Mutating a minibinder against N-(5'-phosphoribosyl)anthranilate isomerase

Our target is a bacterial N-(5'-phosphoribosyl)anthranilate isomerase.

Target sequence: MARRTRVKICGITRLQDAHLAQELGVDSLGFVFVPASARHVIAEDAAVIVNQLSPFVTPVGLFLNPTVEEVQHALNLMPSMVPQFHGQESGEFCDQFGRPYLKAIGVGAGKPMPEESELRAFGQAIGFLFDSNEPGQLGGTGHAFDWARLGEKMHKPLILAGGLNVHNVAQAIKQVAPFAVDVSSGVEQAKGIKDSEAMHAFMAAVRHADEQVLE

Starting minibinder sequence: MIKFSDFSESEREKLKAALAQILENAGIEAASDAEDMTDDDADNILYMFRDDEDAREFIRNSL

Predicted complex (target, then binder):
Amino acid sequence: MARRTRVKICGITRLQDAHLAQELGVDSLGFVFVPASARHVIAEDAAVIVNQLSPFVTPVGLFLNPTVEEVQHALNLMPSMVPQFHGQESGEFCDQFGRPYLKAIGVGAGKPMPEESELRAFGQAIGFLFDSNEPGQLGGTGHAFDWARLGEKMHKPLILAGGLNVHNVAQAIKQVAPFAVDVSSGVEQAKGIKDSEAMHAFMAAVRHADEQVLE
Amino acid sequence: MIKFSDFSESEREKLKAALAQILENAGIEAASDAEDMTDDDADNILYMFRDDEDAREFIRNSL
């Protein structure tokens, strides 16, 4: 049975980039609601893009330690959006909105492996995004096995992020076997501006890796 | 609540560098280099990390 690793392209700032990613078969598009970010968009502009997406492309809104009002405002504009909480938000904070969300966990060198009980505090999380700070050694330290095992125990998808690009994604898929991979700067020609050739190559690399892992 | 204007002018360049690093450590690429970071962006980062003791320690050690 062929494996199908899902792809999220984050940091969408332009309608044309969203359209191309959708044509290339992306599963999810991310929008960054962090004002100091190179990829920041206001919720109103993201909503214009989100309202034009195919029904099977999942819009994800990235927050970093937001206020309740910031999250609710974006959800009111984009009811189909899945929040991604990327900071130190508590499970209680994330759960209060009464809807599915992604929780990002920083992983890699110098960071403790998350405890199962810590992840269980995020009761309504539909998946965990592991944001690796080891772009040159992704999965090379044995962490890939521990991350995959934790995801299995939680019965929740693991999304692998952090420094992924066309040159490293195949090995990341082989070593981690994630439900999905997340890419942002690795497919850009400039901060917040996607590169069509890079997006195409990245999607092809993921499909190729899936063929190599499962027969 | 600590605001960017609470810091002396001599501290502000180092503070913006520290705030940019705090964003990078959280997995978020900053909009501009520290030298070009706006005061509003600095305030937004200070606010976002207001309850993060490691971030506050990092700031103190950078000044």

All the structures and outcomes here are computed predictions, and none has been tested at the bench.

We begin with A31Y, in a binder loop where the alanine's backbone hydrogen bonds to the backbone of target A36. Compared with the baseline, our best design so far and for now the starting one, the mutation is predicted to be harmful. The tyrosine keeps that bond and packs against target A36 and A38, but binder D41 loses contact with A36. The ring may simply crowd out a neighbor. We set it aside, since only a mutant that beats the baseline is carried forward.

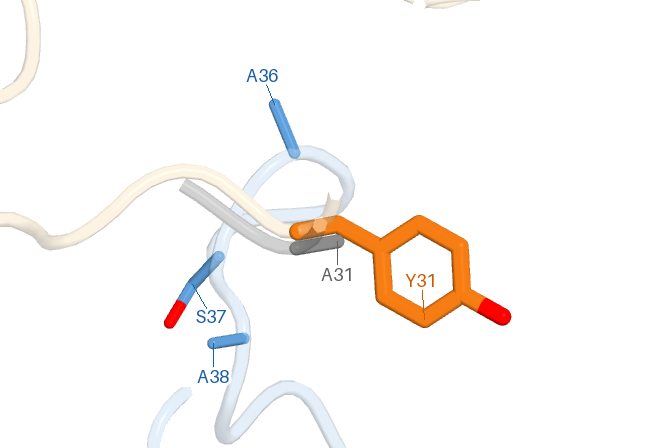
A31Y beside target A36, S37 and A38, with the old side chain in gray, the new one in orange and target residues in blue. These views use one predicted model apiece and draw its polar contacts as dashes; a bond that most other predictions lack is treated as absent in the text.

Next come S8T and G27N, both in binder loops. The serine has no consistent contact, and the glycine only grazes target H86 and D131. Predicted affinity falls sharply. No reliable pose emerges, so we have no new contacts to read. The loop may need glycine's flexibility, but we cannot separate the two mutations.

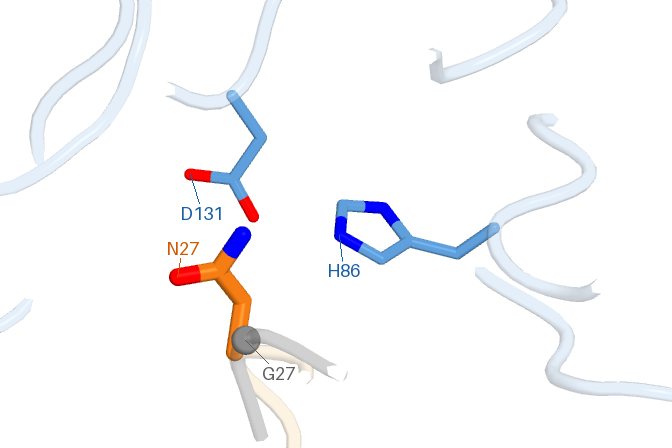
G27N laid onto the baseline pose, near target H86 and D131.

Now take A26I with F49N. The alanine, in the binder's first helix, brushes target L64, H86 and D131, while the phenylalanine, in the second helix, rests on L64. The modelled interface deteriorates badly. Binder I26 reaches L64 and makes a backbone hydrogen bond to H86, but N49 has no lasting partner. Losing the aromatic cover over a leucine plausibly costs more than the isoleucine returns.

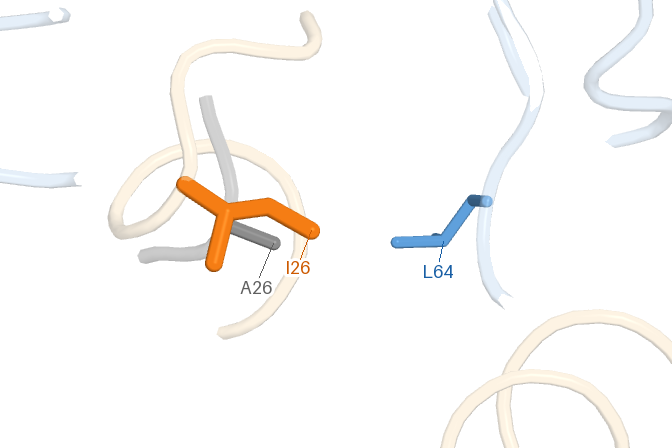
A26I next to target L64.

E29I alters a well-connected loop residue. The glutamate forms salt bridges with target R39 and K191, and its backbone pairs with that of target A38. This mutation is predicted to be highly damaging. The isoleucine touches only target S37, and the pose shifts: binder D33 and D36 take up with K191, and binder A31 loses its bond to target A36. The glutamate appears to fix the loop in position.

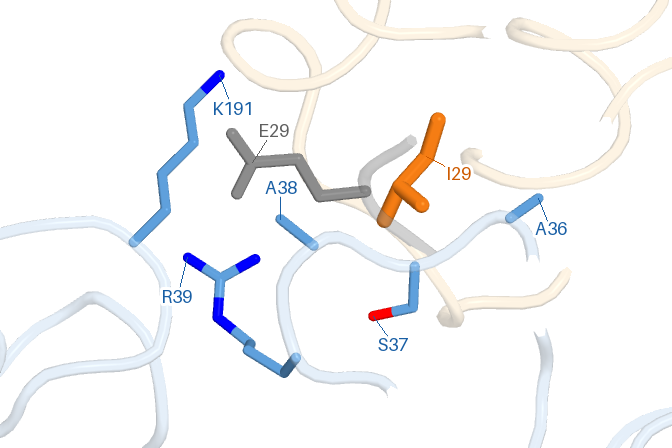
E29I with target A36, S37, A38, R39 and K191.

The next mutant combines E29L, at that same glutamate, with D41V, where a second-helix aspartate lies against target A36. Predicted affinity decreases steeply. The leucine keeps the backbone bond to target A38 and packs along R39 and K191, and the valine still meets A36. The salt bridges are gone, however, which suggests that packing cannot replace charge here, although D41V may share the blame.

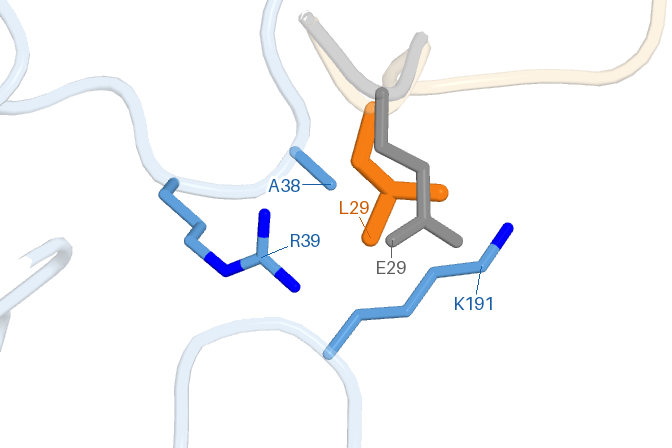
E29L with target A38, R39 and K191.

Further along the second helix we try M48Y. The methionine packs against target V34 and L64, and its backbone hydrogen bonds to target N65. The modelled interface deteriorates. Tyrosine keeps L64 and N65, trades V34 for P35 and adds a hydrogen bond to target E70, yet binder D52 loses its bond to target Q88. Perhaps the bulky ring holds this end of the helix away from the surface.

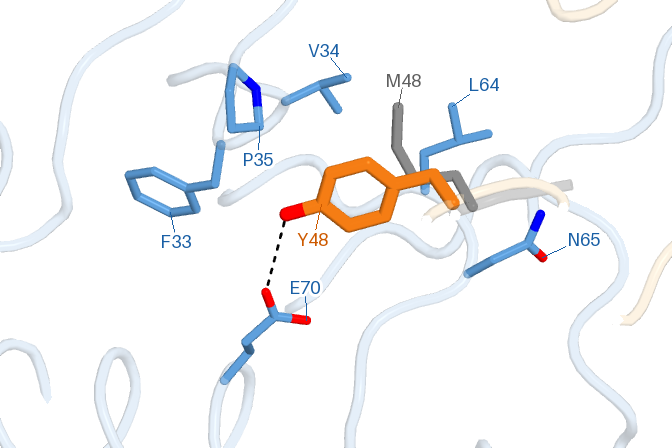
M48Y among target F33, V34, P35, L64, N65 and E70.

L23E and Y47T put one mutation in each helix, at a leucine that contacts target A36 and a tyrosine that leans on target T67. The pair is predicted to be very harmful, and the binder finds no dependable pose. A charge placed against a methyl group could be responsible, as could the loss of the ring.

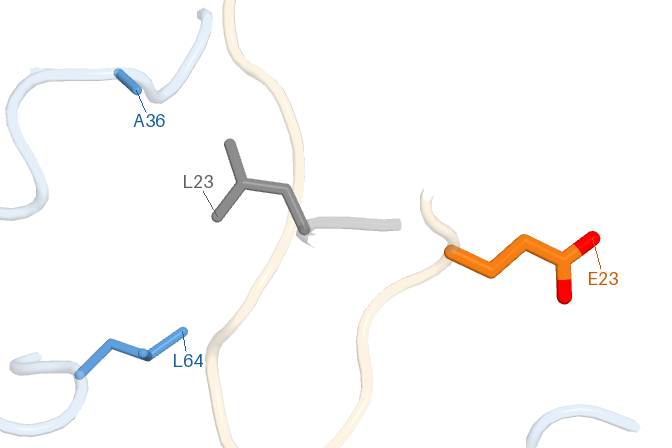
L23E laid onto the baseline pose, near target A36 and L64.

Then we have N44H, F49Y and D52S together. The asparagine sits against target P35, the phenylalanine against target L64, and the aspartate, in the loop after the second helix, hydrogen bonds to target Q88. Predicted affinity rises, and this becomes the baseline. Binder H44 stays on P35, Y49 now packs against Q88, and S52 keeps the hydrogen bond. Tyrosine and a small serine may fit well around the glutamine, but this mutant cannot apportion the credit.

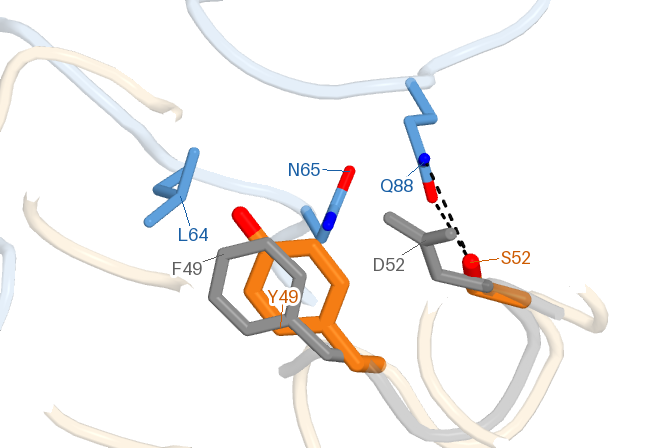
F49Y and D52S with target L64, N65 and Q88.

S52D puts the aspartate back in place of the serine that bonds to target Q88. The reversal is predicted to be strongly damaging. The aspartate scarcely reaches Q88, and binder Y49 loses its contact there too. So serine matters in this setting, probably because it leaves room for the tyrosine.

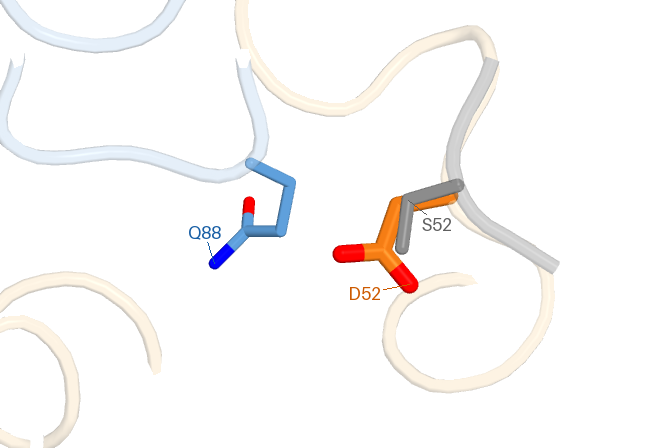
S52D next to target Q88.

Now consider A26L, H44N and Y49F. In the current baseline, the alanine packs against target L64 and bonds through its backbone to target H86, the histidine touches target P35, and the tyrosine touches target Q88. Predicted affinity falls a long way. Binder L26 keeps the alanine's contacts, but N44 hardly meets P35, F49 returns to L64, and S52 loses its bond to Q88. Positions 49 and 52 seem to cooperate, though either of the other mutations may contribute.

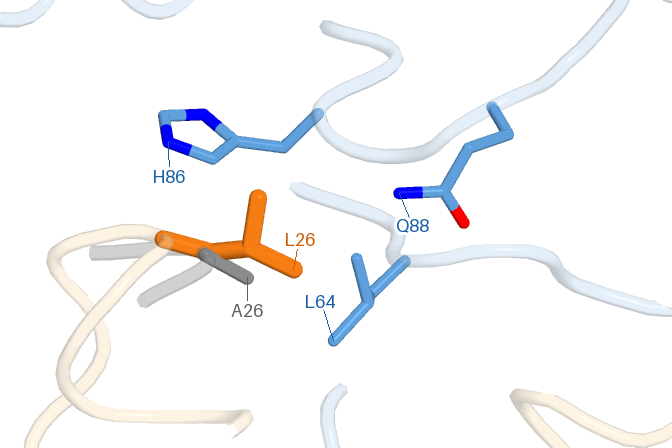
A26L with target L64, H86 and Q88.

M48A trims the methionine that lies on target V34 and L64 and bonds through its backbone to target N65. This is predicted to be advantageous, and we carry it forward. Alanine retains only the backbone bond, but look at the rest of the binder: Y49 gains target L64, I28 gains target H86, and R50 hydrogen bonds to the backbone of N65. Removing bulk apparently lets the neighbors settle closer, consistent with what tyrosine did here.

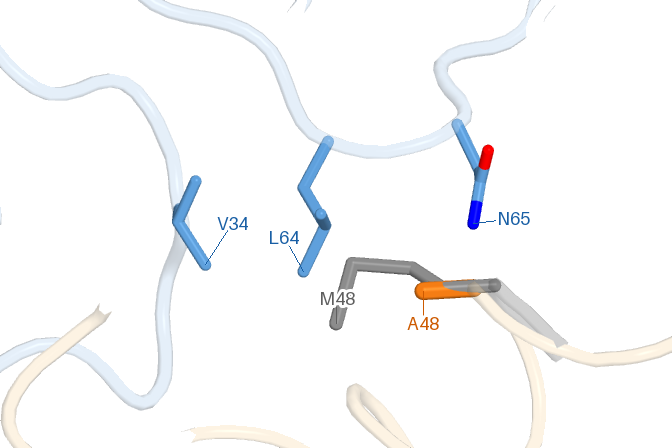
M48A with target V34, L64 and N65.

We move to L23M with D33P. The leucine contacts target A36, while the aspartate is a loop residue with no regular partner. The modelled interface improves, and both mutations join the baseline. Methionine still packs against A36 and proline makes no consistent contact, so the contacts do not explain the gain. A more adaptable side chain or a stiffer loop could each play a part.

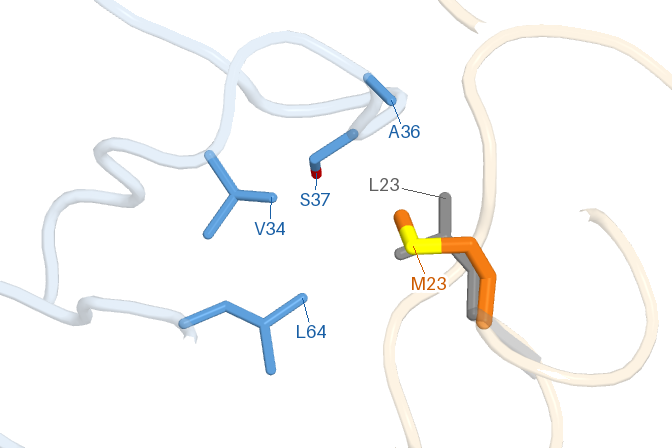
L23M with target V34, A36, S37 and L64.

Here is a mutant with E29Q, D41Y and A48E. The glutamate holds target A38, R39 and K191, the aspartate touches target A36, and the alanine's backbone bonds to target N65. Predicted affinity decreases drastically, and no pose can be trusted. Neutralizing position 29 and enlarging position 48 are both suspects, but we cannot single out a cause.

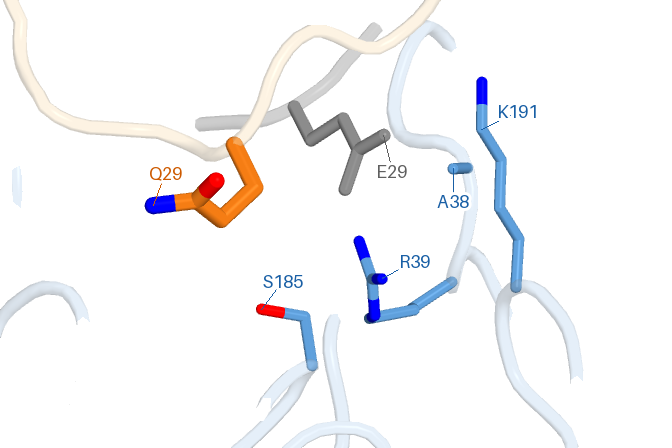
E29Q laid onto the baseline pose, near target A38, R39, S185 and K191.

D41I and R50T replace the aspartate on target A36 and the loop arginine that bonds to the backbone of target N65. Together they are predicted to be severely harmful. Isoleucine packs against both target P35 and A36, while threonine makes no stable contact. It is probably too short to stand in for arginine, though the isoleucine may also carry a cost.

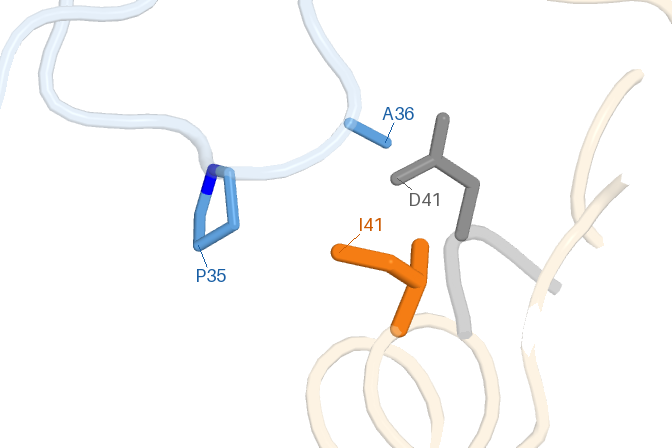
D41I with target P35 and A36.

D41R, on its own, reverses the charge of that aspartate beside target A36. The modelled interface deteriorates greatly. Arginine only skims target P35 and A36, and a new contact between binder M23 and target L64 does not compensate. A long, positive side chain seems a poor fit here, although the aspartate has no salt bridge with the target to explain so large a loss.

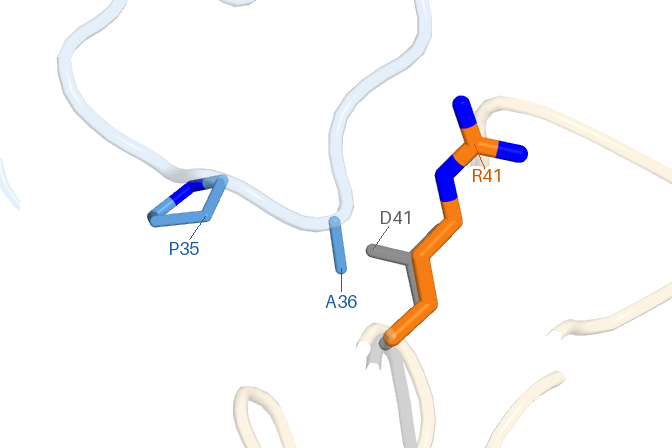
D41R with target P35 and A36.

E29D and R50K both preserve charge, at the glutamate paired with target R39 and K191 and the arginine bonded to target N65. Predicted affinity falls heavily. Binder D29 keeps the salt bridges and the backbone bond to target A38, but K50 finds no steady partner, and binder I28 leaves target H86. Lysine may lack the hydrogen-bonding geometry of arginine, or the shorter acid may tug the loop out of place.

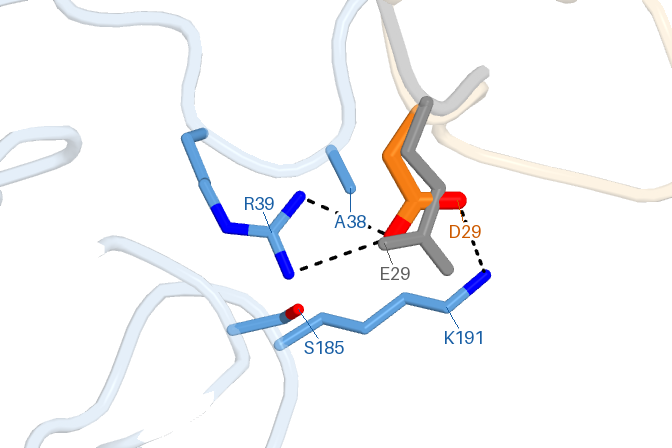
E29D with target A38, R39, S185 and K191.

M23R exchanges the methionine on target A36 for a charged residue. It is predicted to be very damaging. Arginine makes only glancing contact with A36. Binder A30 gains a backbone bond to target K191, but binder A26 and I28 both let go of target H86, and binder A31 loses its bond to A36. A charge here seems to unsettle the following loop, which also fits the mutant containing L23E.

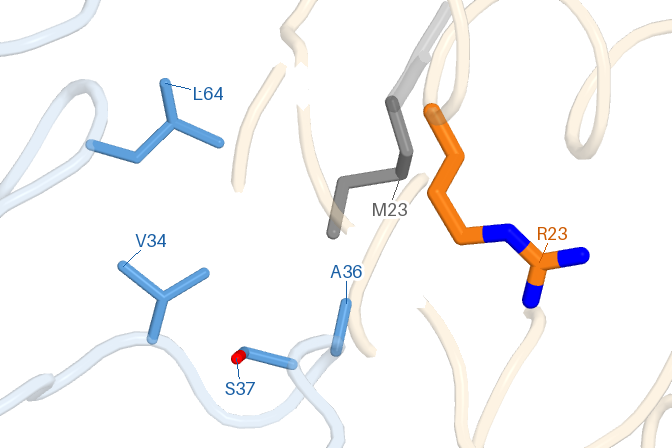
M23R with target V34, A36, S37 and L64.

Now we take A30W, H44I and A48L. Binder A30 is a loop residue that lightly touches target A36, S37, A38 and K191, while H44 rests on target P35 and A48 bonds to target N65. Predicted affinity decreases sharply. Tryptophan packs against A36, isoleucine stays on P35, and leucine adds target L64. Meanwhile binder M23 and D41 lose A36, and binder I28 loses S37. The added bulk probably displaces established contacts, though no one mutation can be blamed.

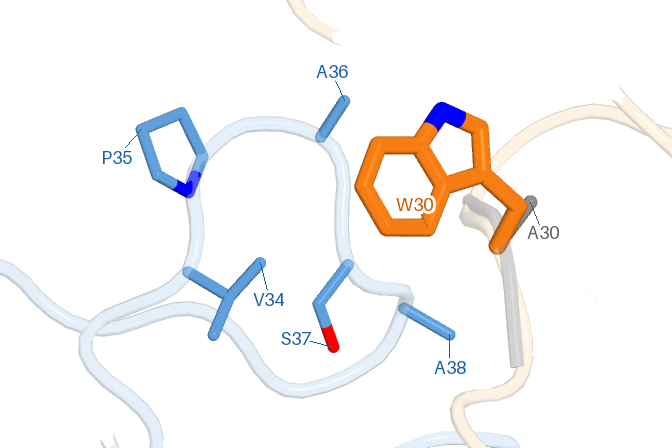
A30W with target V34, P35, A36, S37 and A38.

The best design overall, then, carries L23M, D33P, N44H, M48A, F49Y and D52S. Its modelled interface is confidently placed and greatly improved over the start.

Final minibinder sequence: MIKFSDFSESEREKLKAALAQIMENAGIEAASPAEDMTDDDADHILYAYRDSEDAREFIRNSL

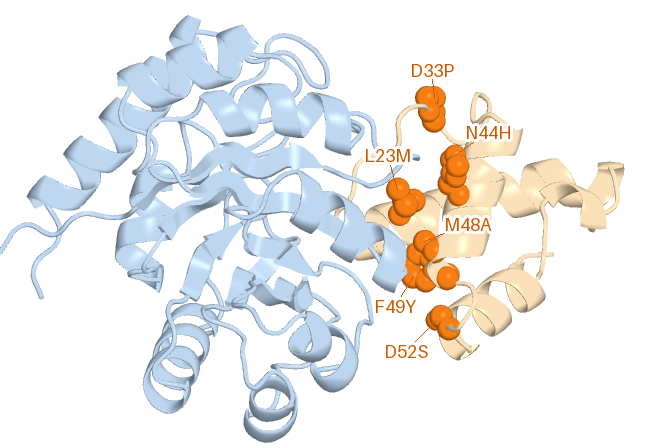
The final complex, with the target in pale blue, the binder in pale orange and side chains that differ from the start as orange spheres.

So what does this target want? Along its loop from P35 to R39, the predictions favor glutamate at binder position 29, bridging to target R39 and K191, and backbone pairing from binder E29 and A31. Around target P35 and A36 they favor a nonpolar residue such as methionine at position 23, with binder D41, H44 and I45 packed alongside. Binder A26 and I28 hold target H86.

Around target L64, N65 and Q88, the predictions favor a small alanine at binder position 48, tyrosine at 49, arginine at 50 and serine at 52, with binder Y47 resting on target T67. They argue against an uncharged residue at 29, a charge at 23, arginine at 41, aspartate at 52 alongside Y49, and bulk at 31 or 48. In these models, a side chain's new contacts count for little when they cost its neighbors theirs.